# Substitutions in a minibinder against a LexA family protein

The target, a LexA family protein from Bacilli (possibly a single domain): MPTNIIYPLGDNFERISIPLIGEIACGDPITAEENIEGYVEEIFEKPVPKGNLFALRCKGKSMEPTIHDGSIVTIREQPTVEDGEIAAVLVDGNNEATLKRVKHQGNLIMLMPDNKEFDPIILDKDNPGRIVGKAVHVSWSIK

The starting minibinder, 65 residues long: RNKMYYVNDATEFEKDGYTYVVAEDWKEDVFVIIEVDPDYFYEYLDEEFDTQEEAEAFVRENLIN

Modelled complex:
């Protein structure tokens, strides 16, 4: 179900209001109202990304240098991603999504950090998780 | 029908811009099919299967044939 409001912005751009998601209550859709901490406004050259979009604030440094701590990352809701793409993933026992590159390996999903100081997370039957979307945009403030 | 945990043994099938994803629901111990349209909106189909092979056969025989 579409959840984003899109506003025209001149001939070539659109502004889209994207819910910023914090903790995800068990059993909720990602963008349930109780999960929304606020909204971010983003401008895209037409067309805006397809699908339902939500945003996460990146916590930590595991995706550096690609995604900096504190960045706002726009995610398209989708149940799978291709190898090498950055996904938002809910790992069992966590109530916040994490951002990692995905690598499918046999019966396993490897969640690969871009920062080599961090270890991969292995998803399997003993440590299950769910891909909730693909990262499609990132923004941060240059200090 | 909300949230599942799965290991991505998921199999994807494509037809006419739709993607059908066979995924395991570890809480219910079943396999399900997720239909993703060309604009990335998706829904879980009602059917549930005991094995990955049964779910994949359903897709091949009923959804993409």
């Amino acid at each position: 179900m579409p959840t984003n409001i899109i506003y025209p912005l001149g001939d070539n751009f659109e502004r889209i209001s994207i819910p910023l998601i914090g903790e995800i209550a068990c059993g909720d859709p990602i963008t349930a109202e109780e999960n929304i901490e606020g909204y971010v406004e983003e401008i895209f050259e037409k067309p805006v990304p397809k699908g339902n979009l939500f945003a996460l604030r990146c916590k930590g440094k595991s995706m550096e240098p690609t995604i900096h701590d504190g960045s706002i990352v726009t995610i398209r809701e989708q149940p799978t991603v291709e190898d090498g793409e950055i996904a938002a993933v809910l790992v069992d026992g966590n109530n916040e999504a994490t951002l990692k590159r995905v690598k499918h390996q046999g019966n396993l999903i490897m969640l690969m950090p871009d920062n080599k100081e961090f270890d991969p997370i292995i998803l399997d039957k003993d440590n299950p998780g769910r891909i909730v979307g693909k990262a499609v945009h990132v923004s941060w403030s240059i200090k | 029908r909300n949230k599942m945990y799965y290991v991505n043994d998921a199999t994807e099938f494509e037809k006419d811009g739709y993607t059908y994803v066979v995924a395991e629901d570890w809480k219910e111990d079943v396999f399900v099919i997720i239909e993703v349209d060309p604009d990335y909106f998706y829904e879980y189909l009602d059917e549930e299967f005991d094995t990955q092979e049964e779910a994949e056969a359903f897709v091949r025989e009923n959804l993409i044939n």

The site spans several target strands and loops. Binder residues 39 to 42 lie against target Lys50 to Asn52 and Arg76 to Pro79. Binder Tyr5, Tyr6 and Trp26 gather around target Pro128 and Gly129, while binder Asn8 meets target His104 and Ile109.

All structures here, and all judgments of whether binding rises, falls or holds, are computed rather than measured. Each trial modifies the best design so far, called the parent sequence, and is compared with it. Substitutions are always in the binder.

## Trial 1: Tyr5Phe, Asn8Ala and Phe41Gly

All told, this variant is predicted to bind far more weakly. In the parent sequence, loop residue Tyr5 rests against target Asp92, Pro128 and Gly129, Asn8 in the first strand against target His104 and Ile109, and Phe41 in the fourth strand against target Gly51 and Asn52. Each substitution removes atoms from a contact, but the variant cannot be placed reliably, and the responsible change is unknown.

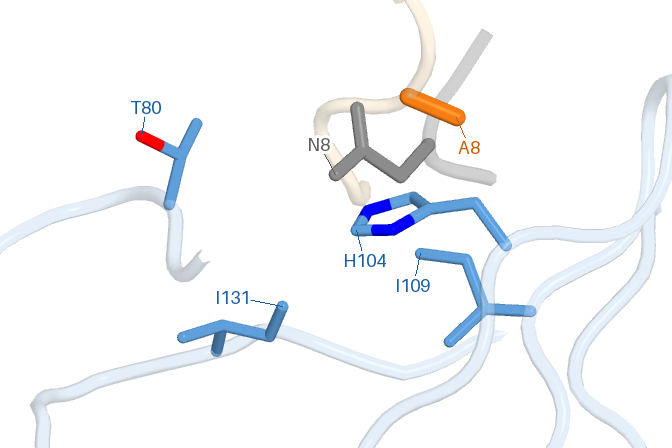
Asn8Ala, with the old side chain gray, the new one orange, and target residues including His104 and Ile109 blue. These views use one predicted model apiece and draw its polar contacts as dashes; a bond that most other predictions lack is treated as absent in the text.

## Trial 2: Asn8Leu, Glu12Asp and Tyr40Arg

These substitutions are expected to leave the binder holding the target much less tightly. No trustworthy complex emerges. In the parent sequence, Glu12 in the first strand hydrogen-bonds to target Thr80, and Tyr40 in the fourth lies against target Arg76 and Gln78. Aspartate may fall short of Thr80, arginine may be repelled by Arg76, and leucine removes a polar amide.

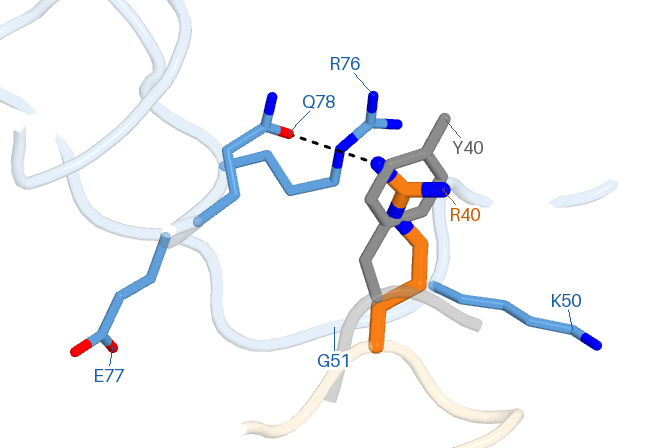
Tyr40Arg beside target Arg76, Glu77 and Gln78.

## Trial 3: Asp39Gln and Phe41Met

With this pair, predicted affinity decreases. Binder loop residue 39 keeps its backbone hydrogen bond to target Gly51, but neutral glutamine gives up the salt bridge and packing with target Lys50, which binder Tyr40 now touches. The flexible methionine retains target Asn52 but loses Gly51, whereas the flat phenyl ring covers both.

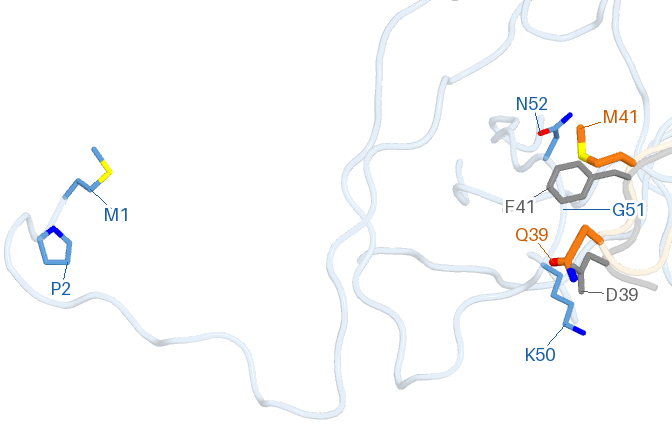
Phe41Met and Asp39Gln with target Lys50, Gly51 and Asn52.

## Trial 4: Asp9Gln and Tyr40Phe

This variant is expected to bind about as well as the parent sequence, which is retained. Binder Gln9 still meets target Asn107, and binder Phe40 still lies against target Arg76 and Gln78. Phenylalanine is tyrosine without its hydroxyl, so the ring appears sufficient here.

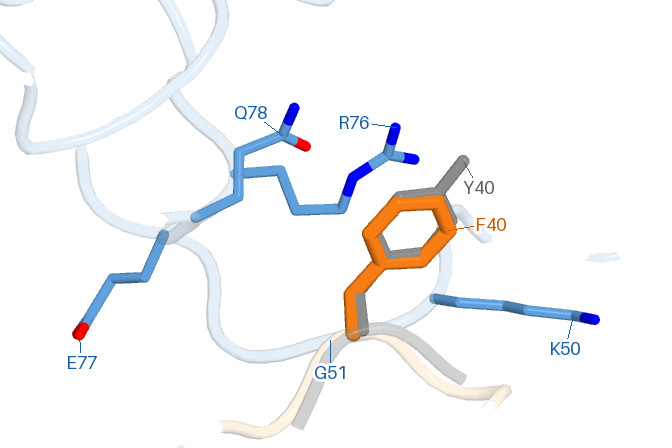
Tyr40Phe near target Arg76 and Gln78.

## Trial 5: Met4Ser, Asn8Pro and Phe41Glu

Overall, this variant is predicted to bind more weakly, and its position on the target is uncertain. Met4, in a binder loop, only grazes target Arg130 beforehand. Proline lacks a backbone NH and may disturb the first strand, while glutamate replaces a packing ring with a charge.

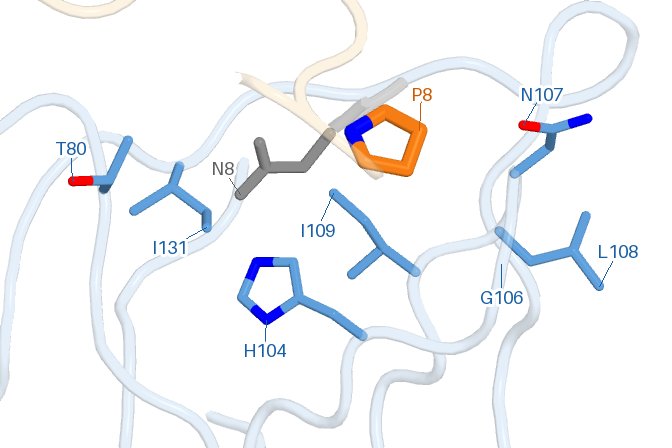
Asn8Pro among target His104, Gly106, Asn107 and Ile109.

## Trial 6: Tyr6Asn and Phe41Leu

These substitutions are predicted to loosen binding. Binder loop residue 6 loses its backbone hydrogen bond to target Gly129, and binder Leu41 reaches target Gly51 but not Asn52. Binder Val7 gains packing with target Ile109 and Ile131, and binder Tyr42 a hydrogen bond to target Glu77, but these apparently do not compensate.

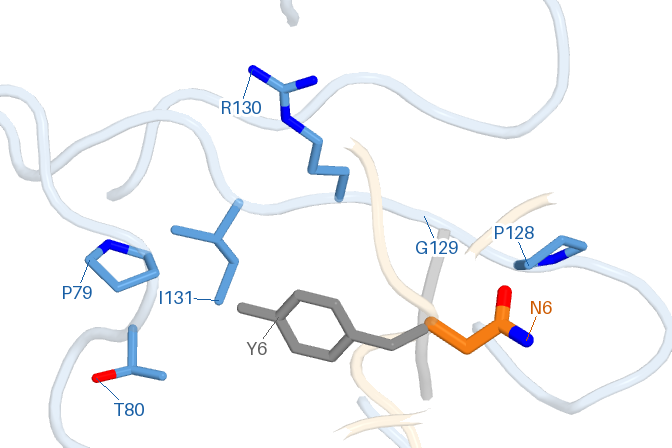
Tyr6Asn near target Pro128, Gly129 and Arg130.

## Trial 7: Trp26Tyr and Tyr40Asp

After these changes, computed affinity falls sharply. In the parent sequence, loop residue Trp26 spreads across target Asp124, Lys125 and Pro128. Tyrosine offers less surface there, and aspartate removes the ring at position 40. Either could matter, but there is no dependable model of the new contacts.

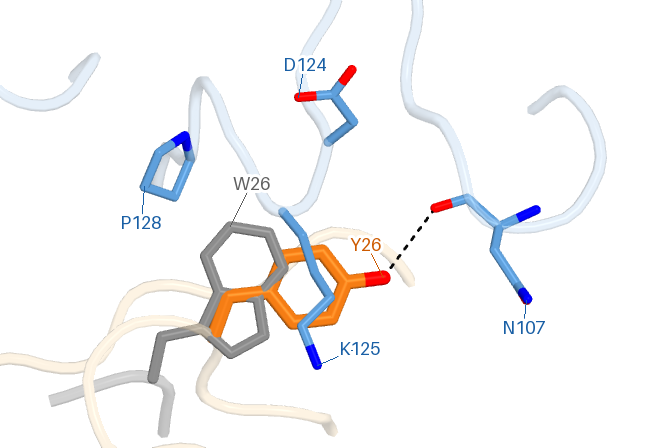
Trp26Tyr beside target Asp124, Lys125 and Pro128.

## Trial 8: Asp9Ala, Ile34Leu and Asp39Gly

This variant is expected to bind less avidly than the parent sequence. Leu34, in the binder's third strand, preserves the contact with target Pro79, but binder Ala9 loses target Asn107. Glycine at 39, like glutamine earlier, keeps the backbone hydrogen bond while losing target Lys50, suggesting that the charge pair is useful.

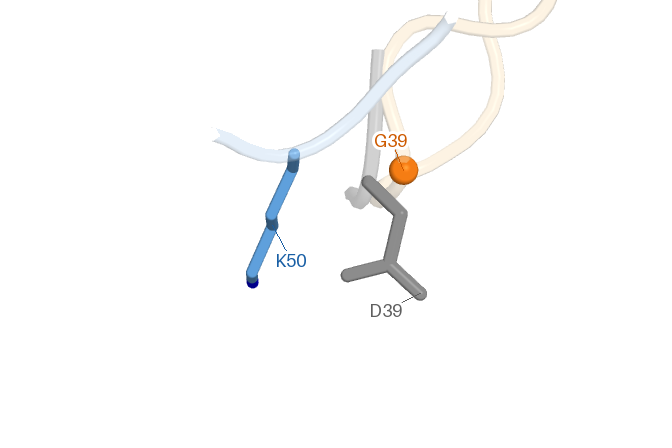
Asp39Gly next to target Lys50.

## Trial 9: Val7Ile and Tyr40Glu

Taken together, these changes weaken predicted binding. Ile7, in the binder's first strand, only skims the target, as valine does. Binder Glu40 might be expected to pair with target Arg76, yet it leaves Arg76 and Gln78 for target Lys50. Binder Asp39 loses its salt bridge to that lysine, and binder Val36 loses target Pro79. A complementary charge seems a poor replacement for the ring.

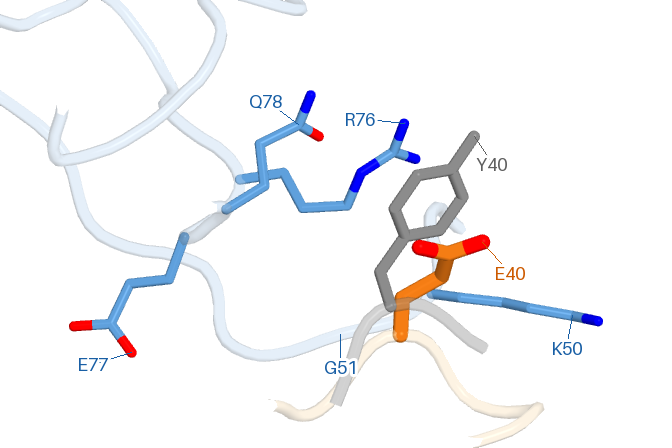
Tyr40Glu with target Lys50, Arg76 and Gln78.

## Trial 10: Tyr5Arg and Tyr6Trp

This pair is predicted to leave the binder holding the target more tightly, and both substitutions are carried forward. Binder Arg5 gives up tyrosine's contacts and merely brushes target Arg130. Binder Trp6 takes over target Asp92, Pro128 and Gly129 and adds Leu90, Val91 and Arg130, although its backbone hydrogen bond is gone.

The binder also shifts: its Asp9 meets target Thr80 and hydrogen-bonds to target His104, while its Tyr42 leaves target Glu77. The broad indole covering a partly hydrophobic patch is a plausible cause of the gain, though neither substitution is tested alone.

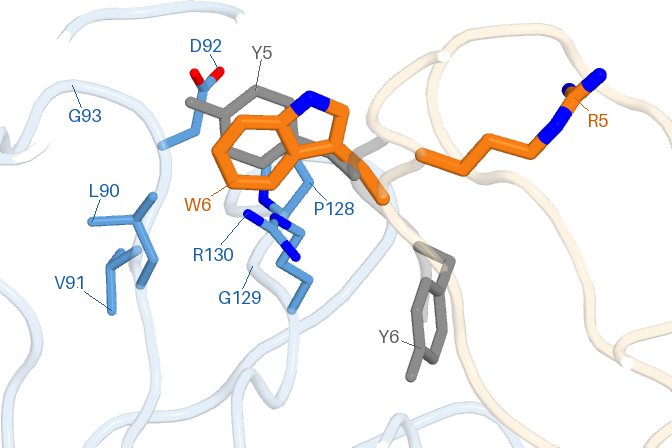
Tyr6Trp and Tyr5Arg with target Leu90, Val91, Asp92 and Pro128 to Arg130.

## Trial 11: Glu12Val and Tyr42His

With these substitutions, modelled affinity drops. Valine removes a negative charge close to target Glu82 but makes no lasting contact. In the binder's fourth strand, His42 keeps target Pro79 and trades Gln78 for Glu77. Binder Asp9 and Val21 lose target Thr80, and binder Asp29 loses a salt bridge to target Lys125. These losses may outweigh any relief of repulsion.

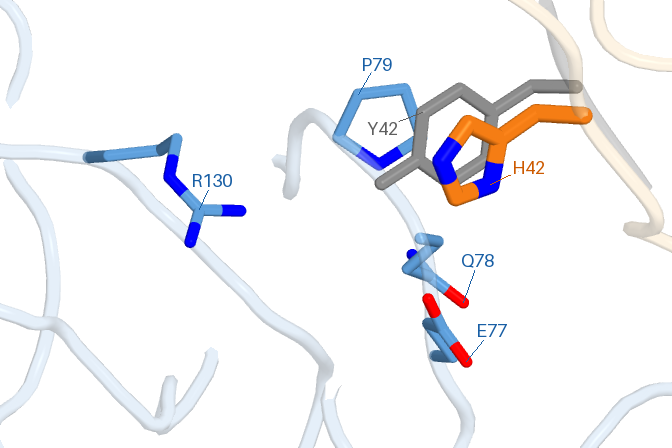
Tyr42His beside target Glu77, Gln78 and Pro79.

## Trial 12: Met4Glu and Arg60Leu

This variant is predicted to bind more avidly, and it becomes the parent sequence. Binder Glu4 preserves methionine's packing against target Arg130, adding a salt bridge to it and a hydrogen bond to the backbone of target Gly27. Binder Asn8 gains a hydrogen bond to the backbone of target Gly106, although binder Val21 and Val36 lose their packing and Tyr40 loses a hydrogen bond to target Arg76.

Position 60, in the binder's helix, has no stable target contact before or after. Glutamate is therefore the easier explanation, but leucine could contribute indirectly.

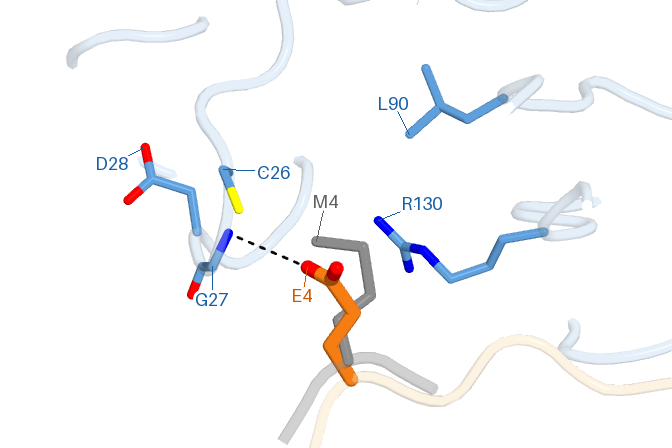
Met4Glu near target Gly27 and Arg130.

## Trial 13: Glu4Trp and Phe41Leu

All told, this variant is predicted to bind more weakly. Binder Trp4 touches target Ile24, Gly27, Leu90 and Arg130 but forfeits glutamate's salt bridge and hydrogen bond. Binder Leu41 scarcely reaches target Asn52, and binder Asn8 loses its bond to target Gly106. Contacts regained with target Thr80 and Lys125 apparently cannot make up the difference.

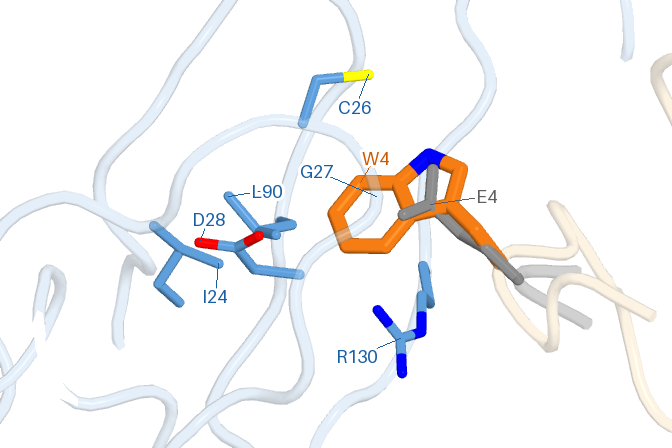
Glu4Trp among target Ile24, Gly27, Leu90 and Arg130.

## Trial 14: Glu12His and Lys27Asn

These changes are expected to leave the binder less tightly bound. Binder His12 avoids the like charge of target Glu82 but only grazes target Thr80. In the binder's loop, replacing Lys27 removes a salt bridge to target Asp92. The bridge from binder Asp39 to target Lys50 also disappears, and the lost charge pairs may count for more than new packing by binder Val36 and Tyr40.

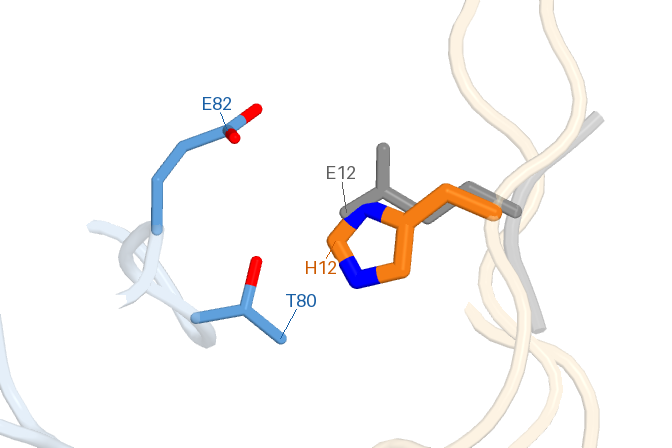
Glu12His near target Thr80 and Glu82.

## Trial 15: Lys3Pro, Asp9Val and Thr11Ser

With these substitutions, predicted affinity increases, and all three join the parent sequence. Val9, in the binder's first strand, stays against target Thr80 but loses aspartate's packing and hydrogen bond with target His104. Binder positions 3 and 11 make no persistent contact in either design. The contacts do not explain the gain, though valine generally suits strands and proline can stiffen a loop.

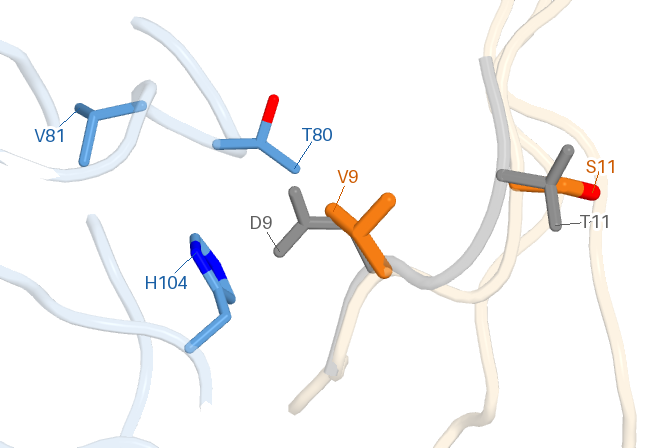
Asp9Val and Thr11Ser with target Thr80, Val81 and His104.

## Trial 16: Glu12Tyr and Phe41Asp

This variant is expected to bind far less avidly than the parent sequence. Binder Tyr12 finds no steady partner, and binder Asp41 keeps only a glancing contact with target Asn52. Binder Trp6 also loses target Leu90 and Val91, suggesting that the disturbance spreads across the interface.

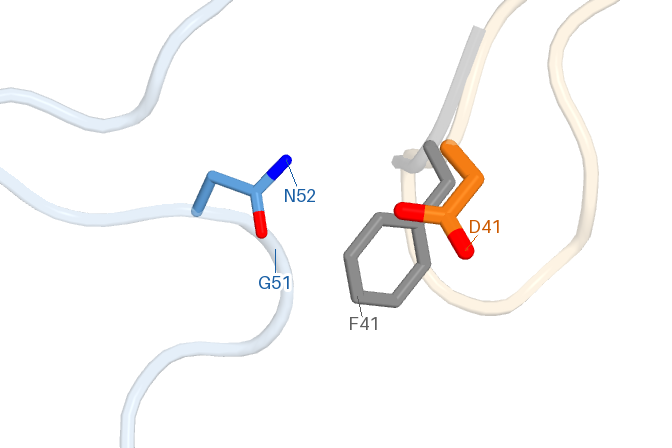
Phe41Asp beside target Gly51 and Asn52.

## Trial 17: Glu4Asp, Tyr40Asn and Phe41Asp

Altogether, this variant is predicted to bind much more weakly. Binder Asp4 keeps the salt bridge to target Arg130 but loses the hydrogen bond to target Gly27, perhaps because it is shorter. Binder Asn40 and Asp41 hardly reach the target. Their neighbours suffer too: Asp39 loses its backbone bond to target Gly51, and Tyr42 loses target Glu77. The two rings may help seat this whole segment.

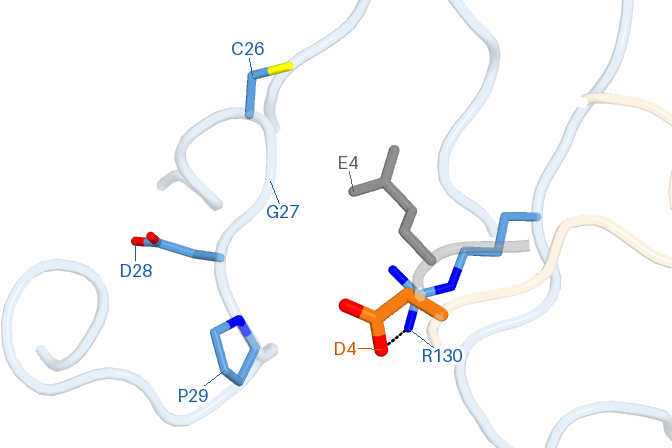
Glu4Asp near target Gly27 and Arg130.

## The resulting design

The best design is that of trial 15: RNPERWVNVASEFEKDGYTYVVAEDWKEDVFVIIEVDPDYFYEYLDEEFDTQEEAEAFVLENLIN

It carries Lys3Pro, Met4Glu, Tyr5Arg, Tyr6Trp, Asp9Val, Thr11Ser and Arg60Leu. Its predicted binding is far stronger than that of the starting design, and its interface is modelled with confidence.

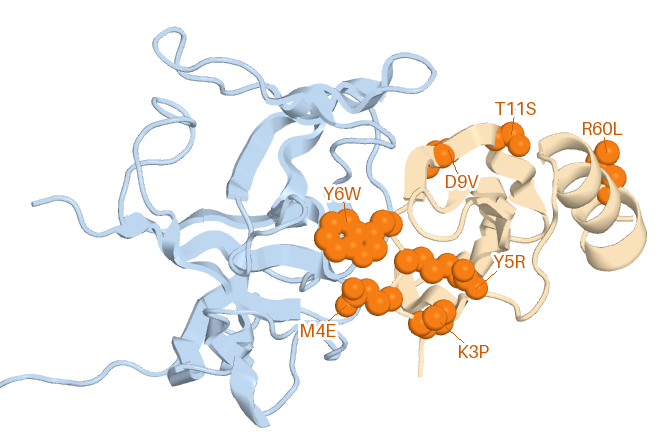
The final complex, with the target pale blue, the binder pale orange and side chains that differ from the start as orange spheres.

## What this target wants from a binder

Because substitutions always come in groups, preferences at single positions are inferences. In the binder's first loop, the predictions favor tryptophan at 6, covering the target patch around Leu90 and Pro128, and glutamate at 4, reaching both target Arg130 and the Gly27 backbone. In the first strand, they favor keeping Asn8 beside target Gly106 and Ile109, and accept valine at 9.

Along the binder's fourth strand and the loop before it, the predictions favor Asp39 for pairing with target Lys50, followed by aromatic rings: tyrosine or phenylalanine at 40 against target Arg76, phenylalanine at 41 over target Gly51 and Asn52, and tyrosine at 42 along target Glu77 to Pro79. Binder Trp26 and Ile34 add packing, while binder Lys27 and Asp29 pair with target Asp92 and Lys125, respectively.

The main things to avoid are removing the rings at 40 and 41 and breaking the salt bridges. Every variant that replaces binder Asn8 or Glu12 also has weaker predicted binding, even though Glu12 sits near a like charge. Much of this site is polar, yet the predictions favor covering it with broad aromatic side chains, flanked by well-placed charges.